Interviewer: The target is an XRE family transcriptional regulator from Gammaproteobacteria: MANEIGIPLGDFAQGKTQPELALLIGVSQSAVSQMLNSARDIRVQVDEKGACTAVEIRPIGSRRKARAA

The binder is an antibody Fv, starting as: VH: QVQLVQSGAEVKKPGASVKVSCKAFGYTFTDHSIHWVRQAPGQGLEWVGWINPGNGKTRYAQKFQGRVTMTRDTSISTAYMELSRLRSDDTAVYYCARLEVIARQTVFLYWGQGTMVTVSS VL: DIQMTQSPSSVSASVGDRVTIACQASQSIDNWLNWYQQRPGKAPQLLIYKASSLQSGVPSRFSGSGSGTDFTLTINSLQPEDFATYYCQQSLLSPATFGGGTKLEIK

Predicted starting complex, target first:
Amino acid sequence: MANEIGIPLGDFAQGKTQPELALLIGVSQSAVSQMLNSARDIRVQVDEKGACTAVEIRPIGSRRKARAA
Amino acid sequence: QVQLVQSGAEVKKPGASVKVSCKAFGYTFTDHSIHWVRQAPGQGLEWVGWINPGNGKTRYAQKFQGRVTMTRDTSISTAYMELSRLRSDDTAVYYCARLEVIARQTVFLYWGQGTMVTVSS
Amino acid sequence: DIQMTQSPSSVSASVGDRVTIACQASQSIDNWLNWYQQRPGKAPQLLIYKASSLQSGVPSRFSGSGSGTDFTLTINSLQPEDFATYYCQQSLLSPATFGGGTKLEIK
């Protein structure tokens, strides 16, 4: 856990409702729903104070393909 | 005031089933997950499973998979836990607890009073 | 699943003593650790959350510390009403897992 990029959002979300997740991550419920239903690799990072943030992990090189689209 | 009120004590024979209810008061029932935790006499707290009252999704501890079913009735703000094929080591107090978010972390702040289930021949 | 190991399993102490209870997680949970007090015949009551934050109404003789995997609950100047069982619980991931408990007996 301490050496990982973050907890996969699907794992973090288990046992929690979307309103609870919104409060924990500090985003809207619609943002939680969009993140849970997306194909993006969303991770939850927990800092030393225990605060959660959601981040997206993308392979290097996918940015170039997304620009071309 | 937030309150969870559970059904009364049950005495069952091995092989029977039990259904424990947990009625919620003082909040929007579908906004908070309900977790079930049991405690055998003289033993510690053991997580049984949870239900999302908003959509009915559940997950159970592996130990109870296949024997426990958690449901809810949103019209009366009530969660249920049913445990089948009871055996004597299922004798325990069964609690429902509401997950709470405080300071952006989770706790179990509100607990039902517990339901004693005794399984004896 | 994240395993929570709590020690000791029981403690005998006198009124006025300082008692320390340890809790270890099988992997880092940062500060996502809660402490509960359970009196005989009652449901658990939240005592400390976020490893060190006192719940409202909890006397200041209770304190919690730790981060990562190693946590402690300390009761300074033990009172007769502190005779109870104490549980740690990690709140980061499902399933919510509890330590085995520490029964505090007053000599």

Where does it sit?

Designer: It covers the target's Gln14 to Thr17 loop, the helix carrying Glu20 and Leu24, and the stretch from Val46 to Cys52. Binder residues are marked HC or LC, for heavy or light chain, and numbered sequentially along each. All structures and outcomes here are computed, not measured.

Interviewer: What does tyrosine in place of HC Asn52 do?

Designer: The predicted effect is negative. The ring keeps the contact with target Thr17 and reaches Pro19, but HC Ser33 loses a hydrogen bond to target Glu20, and HC His35 lets go of target Gly15. The bulk may unsettle these neighbors.

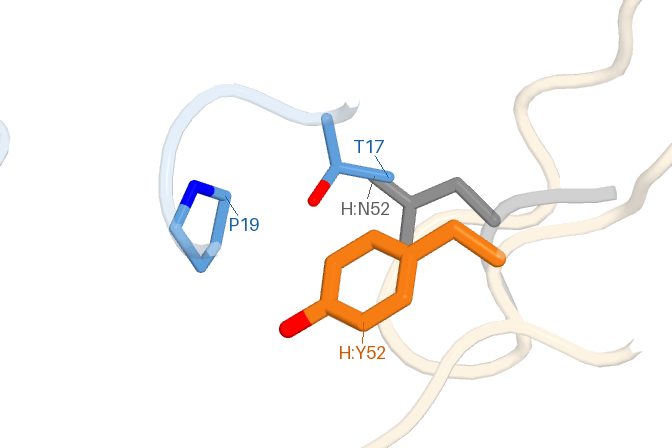
Tyrosine (orange) in place of HC Asn52 (gray, overlaid on the new pose), with target Thr17 and Pro19 (blue). Each close-up shows one of several predicted models, with close polar atoms joined by dashes; some don't hold up in repeat predictions, and the text doesn't count them.

Interviewer: And asparagine in place of HC Ser33, with isoleucine in place of both LC Leu93 and LC Ser94?

Designer: That design is predicted to be deleterious. Asparagine still bonds to target Gly15 but lacks serine's two hydrogen bonds to Glu20, and contacts with target Thr17 disappear. The isoleucines retain target Ile7 and Gln14, so I suspect the asparagine, though it isn't isolated.

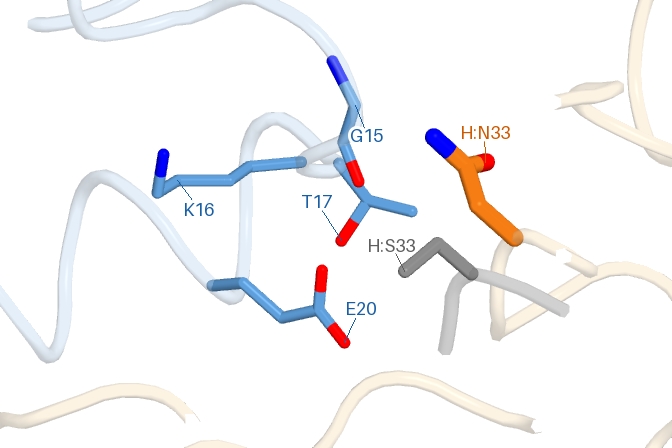
Asparagine in place of HC Ser33, with target Gly15, Thr17 and Glu20.

Interviewer: What about aspartate in place of LC Asn31, leucine in place of LC Trp32 and histidine in place of LC Ser94?

Designer: The predicted effect is strongly negative, and the binder cannot be placed reliably. Tryptophan lies against target Phe12, Leu24, Val46 and Cys52 and bonds to the Gly50 backbone. Leucine is smaller and lacks that donor, a plausible cause among the three substitutions.

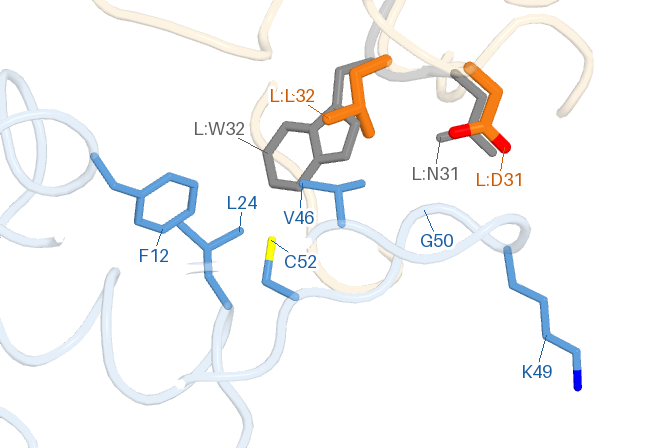
Leucine in place of LC Trp32 and aspartate in place of LC Asn31, with target Phe12, Leu24, Val46 and Lys49.

Interviewer: Suppose we have aspartate in place of HC Asn52, proline in place of HC Arg104 and glutamine in place of LC Asp30.

Designer: Together they are predicted to be beneficial, and this becomes the parent sequence for further substitutions. Aspartate stays against target Thr17. Proline trades arginine's hydrogen bonds for packing against target Gly50 and Ala51, while glutamine adds a bond to the target's Val46 backbone. The credit can't be divided here.

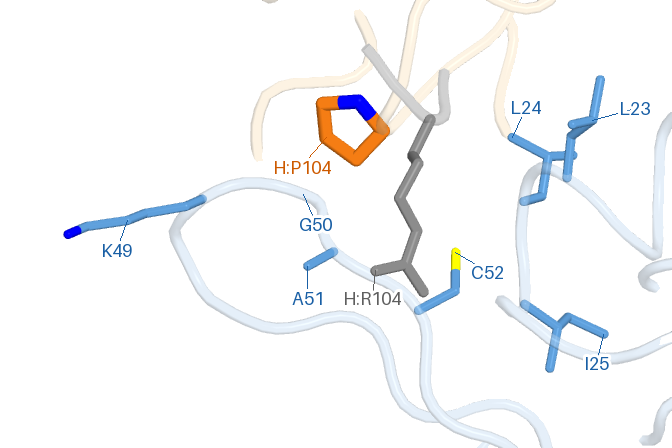
Proline in place of HC Arg104, with target Leu24, Gly50, Ala51 and Cys52.

Interviewer: How about arginine in place of HC Ser33, glutamate in place of HC Pro104 and tyrosine in place of LC Ser91?

Designer: They are predicted to be strongly deleterious. No dependable structure emerges to show why. Both serines give way to large side chains near the target's Gly15 and Lys16, so crowding is possible.

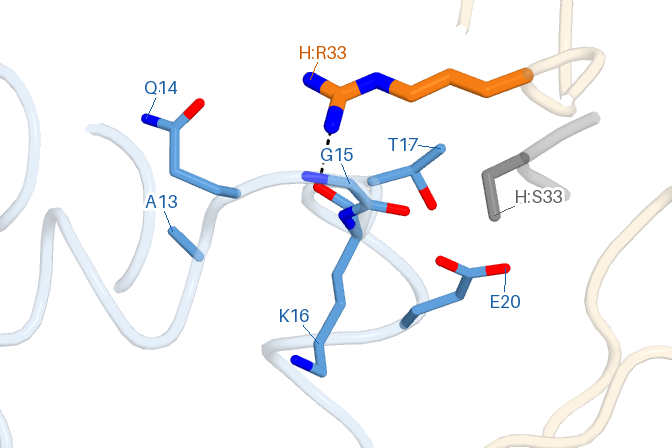
Arginine in place of HC Ser33, with target Gly15, Lys16 and Glu20.

Interviewer: And isoleucine in place of HC Gln105?

Designer: The predicted effect is positive, so it joins the parent sequence. Glutamine only grazes target Leu24, and isoleucine grazes Leu24 and Gly50. LC Gln30 gains contact with target Asp47, but these small changes hardly explain the benefit.

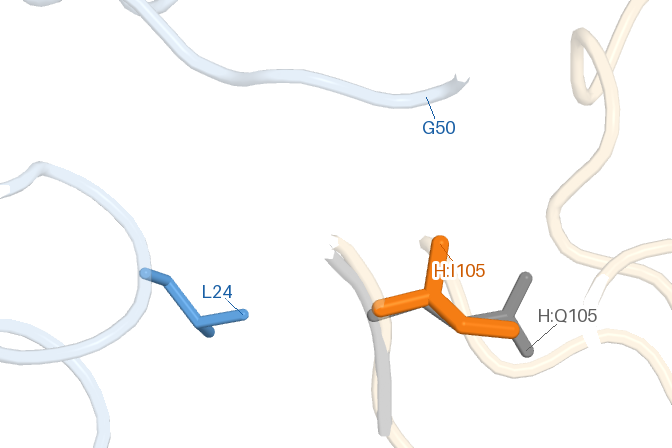
Isoleucine in place of HC Gln105, with target Leu24 and Gly50.

Interviewer: What happens with isoleucine in place of HC Val101?

Designer: It is predicted to be neutral, and valine stays. Both rest against target Glu20, Leu23 and Leu24, so the extra carbon apparently finds nothing new.

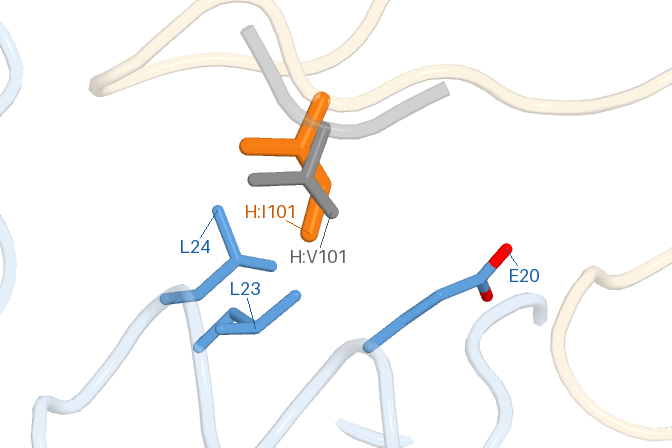
Isoleucine in place of HC Val101, with target Glu20, Leu23 and Leu24.

Interviewer: Glutamine in place of LC Ala96?

Designer: This substitution is predicted to be beneficial and is kept. Alanine has no consistent target contact, whereas glutamine just reaches the target's Gln14, Gly15 and Lys16. HC Leu99 also picks up target Lys16, and LC Leu92 target Val46, suggesting a partly indirect effect.

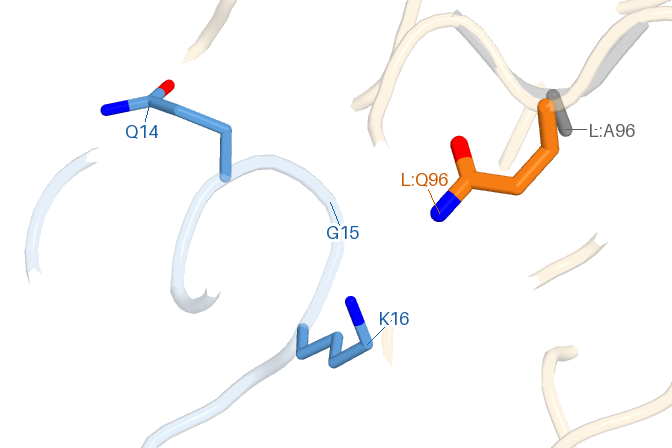
Glutamine in place of LC Ala96, with target Gln14, Gly15 and Lys16.

Interviewer: What does arginine in place of HC Ser33 do alone?

Designer: Its predicted effect is strongly negative, with no trustworthy placement of the binder. Serine bridges target Gly15 and Glu20 through hydrogen bonds. Arginine could in principle pair with glutamate, but probably has no room here.

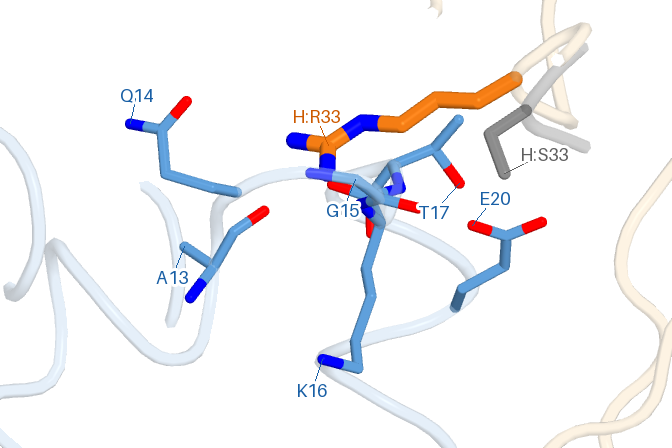
Arginine in place of HC Ser33, overlaid on the parent's pose, with target Gly15, Lys16 and Glu20.

Interviewer: Consider tyrosine in place of HC Asp31, asparagine in place of HC Trp50 and glutamine in place of LC Leu92.

Designer: The combination is predicted to be neutral and isn't carried forward. Tyrosine adds target Pro19, asparagine keeps only Gly15 of tryptophan's target contacts, and glutamine gives up leucine's packing against target Ile7 and Val46. Hydrogen bonds come and go elsewhere, so gains may offset losses.

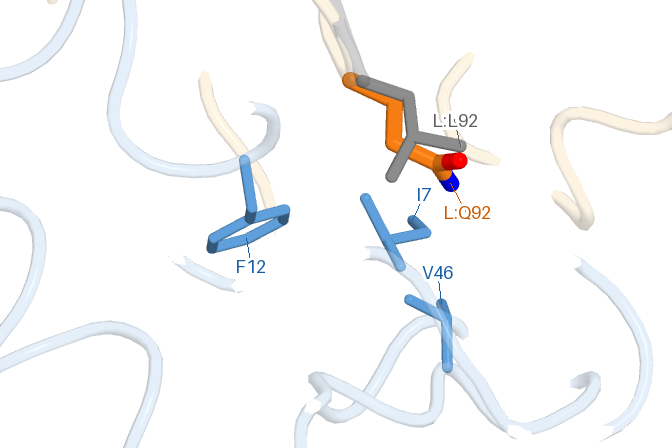
Glutamine in place of LC Leu92, with target Ile7, Phe12 and Val46.

Interviewer: And leucine in place of LC Gln30?

Designer: That is predicted to be strongly deleterious. Leucine still touches target Val46 but loses the hydrogen bond to its backbone and the Asp47 contact. LC Leu92 also leaves target Val46. The exposed backbone seems to need a polar partner.

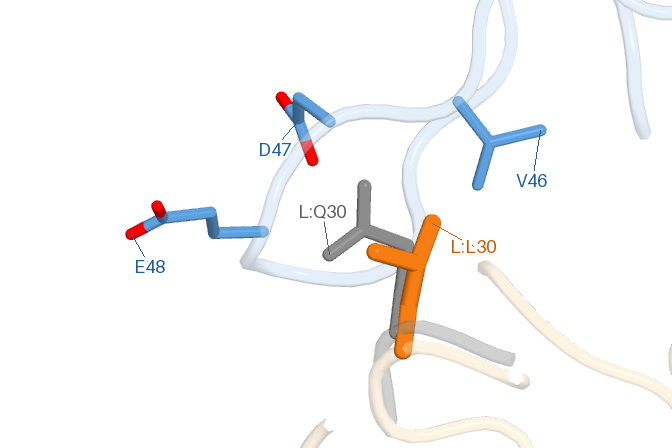
Leucine in place of LC Gln30, with target Val46, Asp47 and Glu48.

Interviewer: What about leucine in place of LC Gln27?

Designer: Here the predicted effect is negligible, and the parent sequence stands. Glutamine has no lasting contact in the parent. Leucine meets target Met1, but a chain end may be too mobile to offer much.

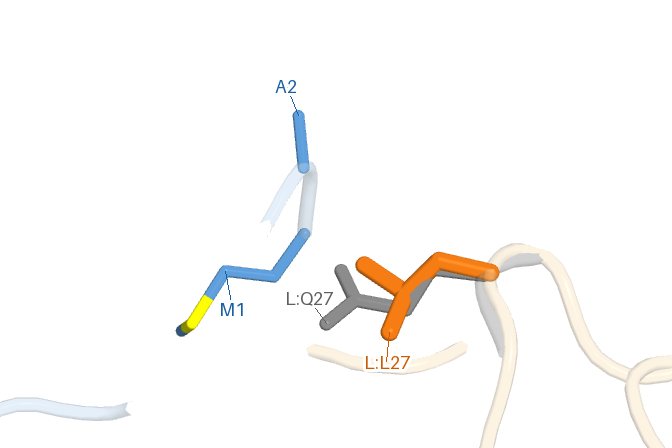
Leucine in place of LC Gln27, with target Met1 and Ala2.

Interviewer: Glycine in place of HC Pro104?

Designer: The design is predicted to be neutral, so proline remains. Packing against target Gly50 and Ala51 gives way to faint contact with Leu24 and Gly50, and LC Asn31 loses contacts nearby. Proline's ring therefore appears dispensable.

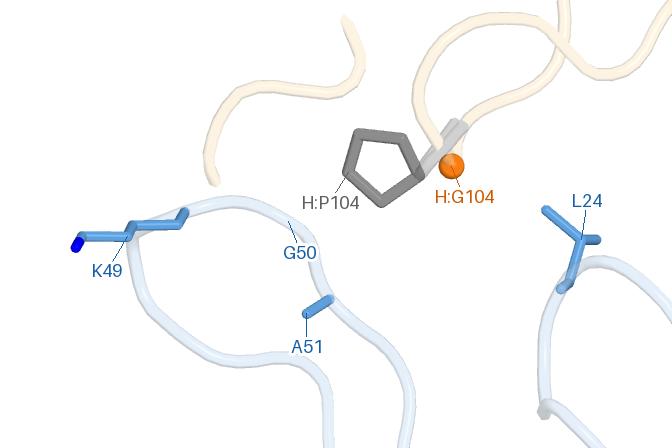
Glycine in place of HC Pro104, with target Leu24, Gly50 and Ala51.

Interviewer: How do tyrosine in place of HC Asp31, alanine in place of HC Leu99 and proline in place of HC Thr106 fare?

Designer: Their predicted effect is strongly negative. The binder shifts, losing leucine's packing against target Lys16 and Glu20, threonine's against target Leu24, and the bonds from HC Ser33 to target Glu20. Tyrosine also appears in a neutral design, which points tentatively to the other two.

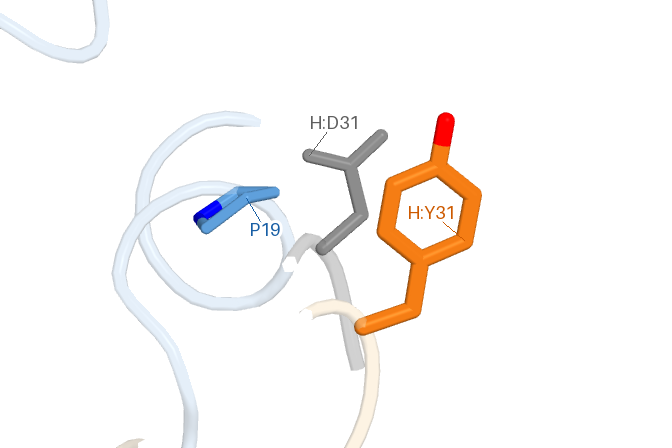
Tyrosine in place of HC Asp31, with target Pro19.

Interviewer: And phenylalanine in place of HC Asp52?

Designer: It is predicted to be strongly deleterious. Like tyrosine here, it keeps target Thr17 and adds Pro19 while neighboring hydrogen bonds break, this time from HC Asp31 to target Thr17 and HC Ser33 to target Gly15. A ring may pry the target loop away.

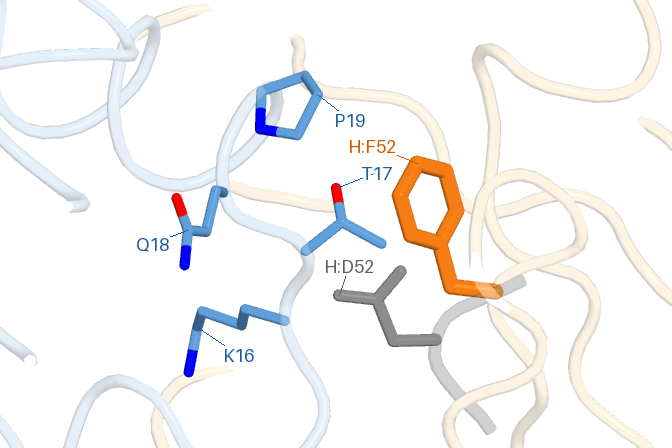
Phenylalanine in place of HC Asp52, with target Thr17 and Pro19.

Interviewer: Which design comes out best overall?

Designer: The one carrying HC Asp52, HC Pro104, HC Ile105, LC Gln30 and LC Gln96. It is predicted to be far better than the start, with a confidently modelled interface: VH: QVQLVQSGAEVKKPGASVKVSCKAFGYTFTDHSIHWVRQAPGQGLEWVGWIDPGNGKTRYAQKFQGRVTMTRDTSISTAYMELSRLRSDDTAVYYCARLEVIAPITVFLYWGQGTMVTVSS VL: DIQMTQSPSSVSASVGDRVTIACQASQSIQNWLNWYQQRPGKAPQLLIYKASSLQSGVPSRFSGSGSGTDFTLTINSLQPEDFATYYCQQSLLSPQTFGGGTKLEIK

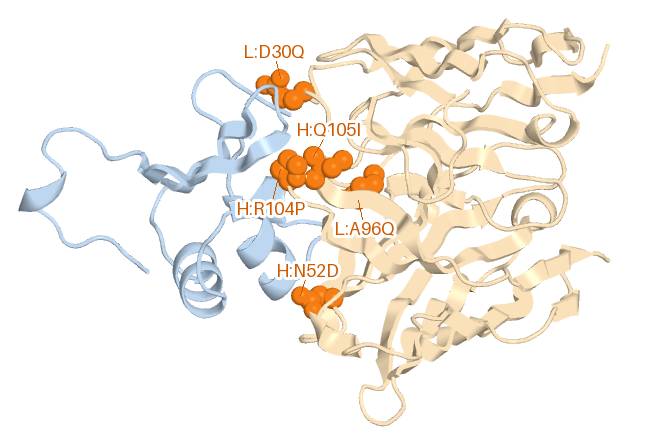
The final complex, with target pale blue, binder pale orange and substituted side chains as orange spheres.

Interviewer: So what does this target want from a binder?

Designer: Around the target's Gly15, Thr17 and Glu20, the predictions favor small polar side chains, HC Ser33 and HC Asp52, with the hydrogen bond from HC His35 intact. At the target's Val46 backbone they favor a polar partner with reach, LC Gln30. HC Ile105 and LC Gln96 each help despite making little direct contact.

Less certainly, because the evidence comes from combined substitutions, they favor a large aromatic, LC Trp32, on the target's hydrophobic patch, and packing from HC Leu99 and HC Thr106. They disfavor arginine at HC 33, aromatic rings at HC 52 and leucine at LC 30. Avoid buying extra contact at the cost of the hydrogen bonds already there.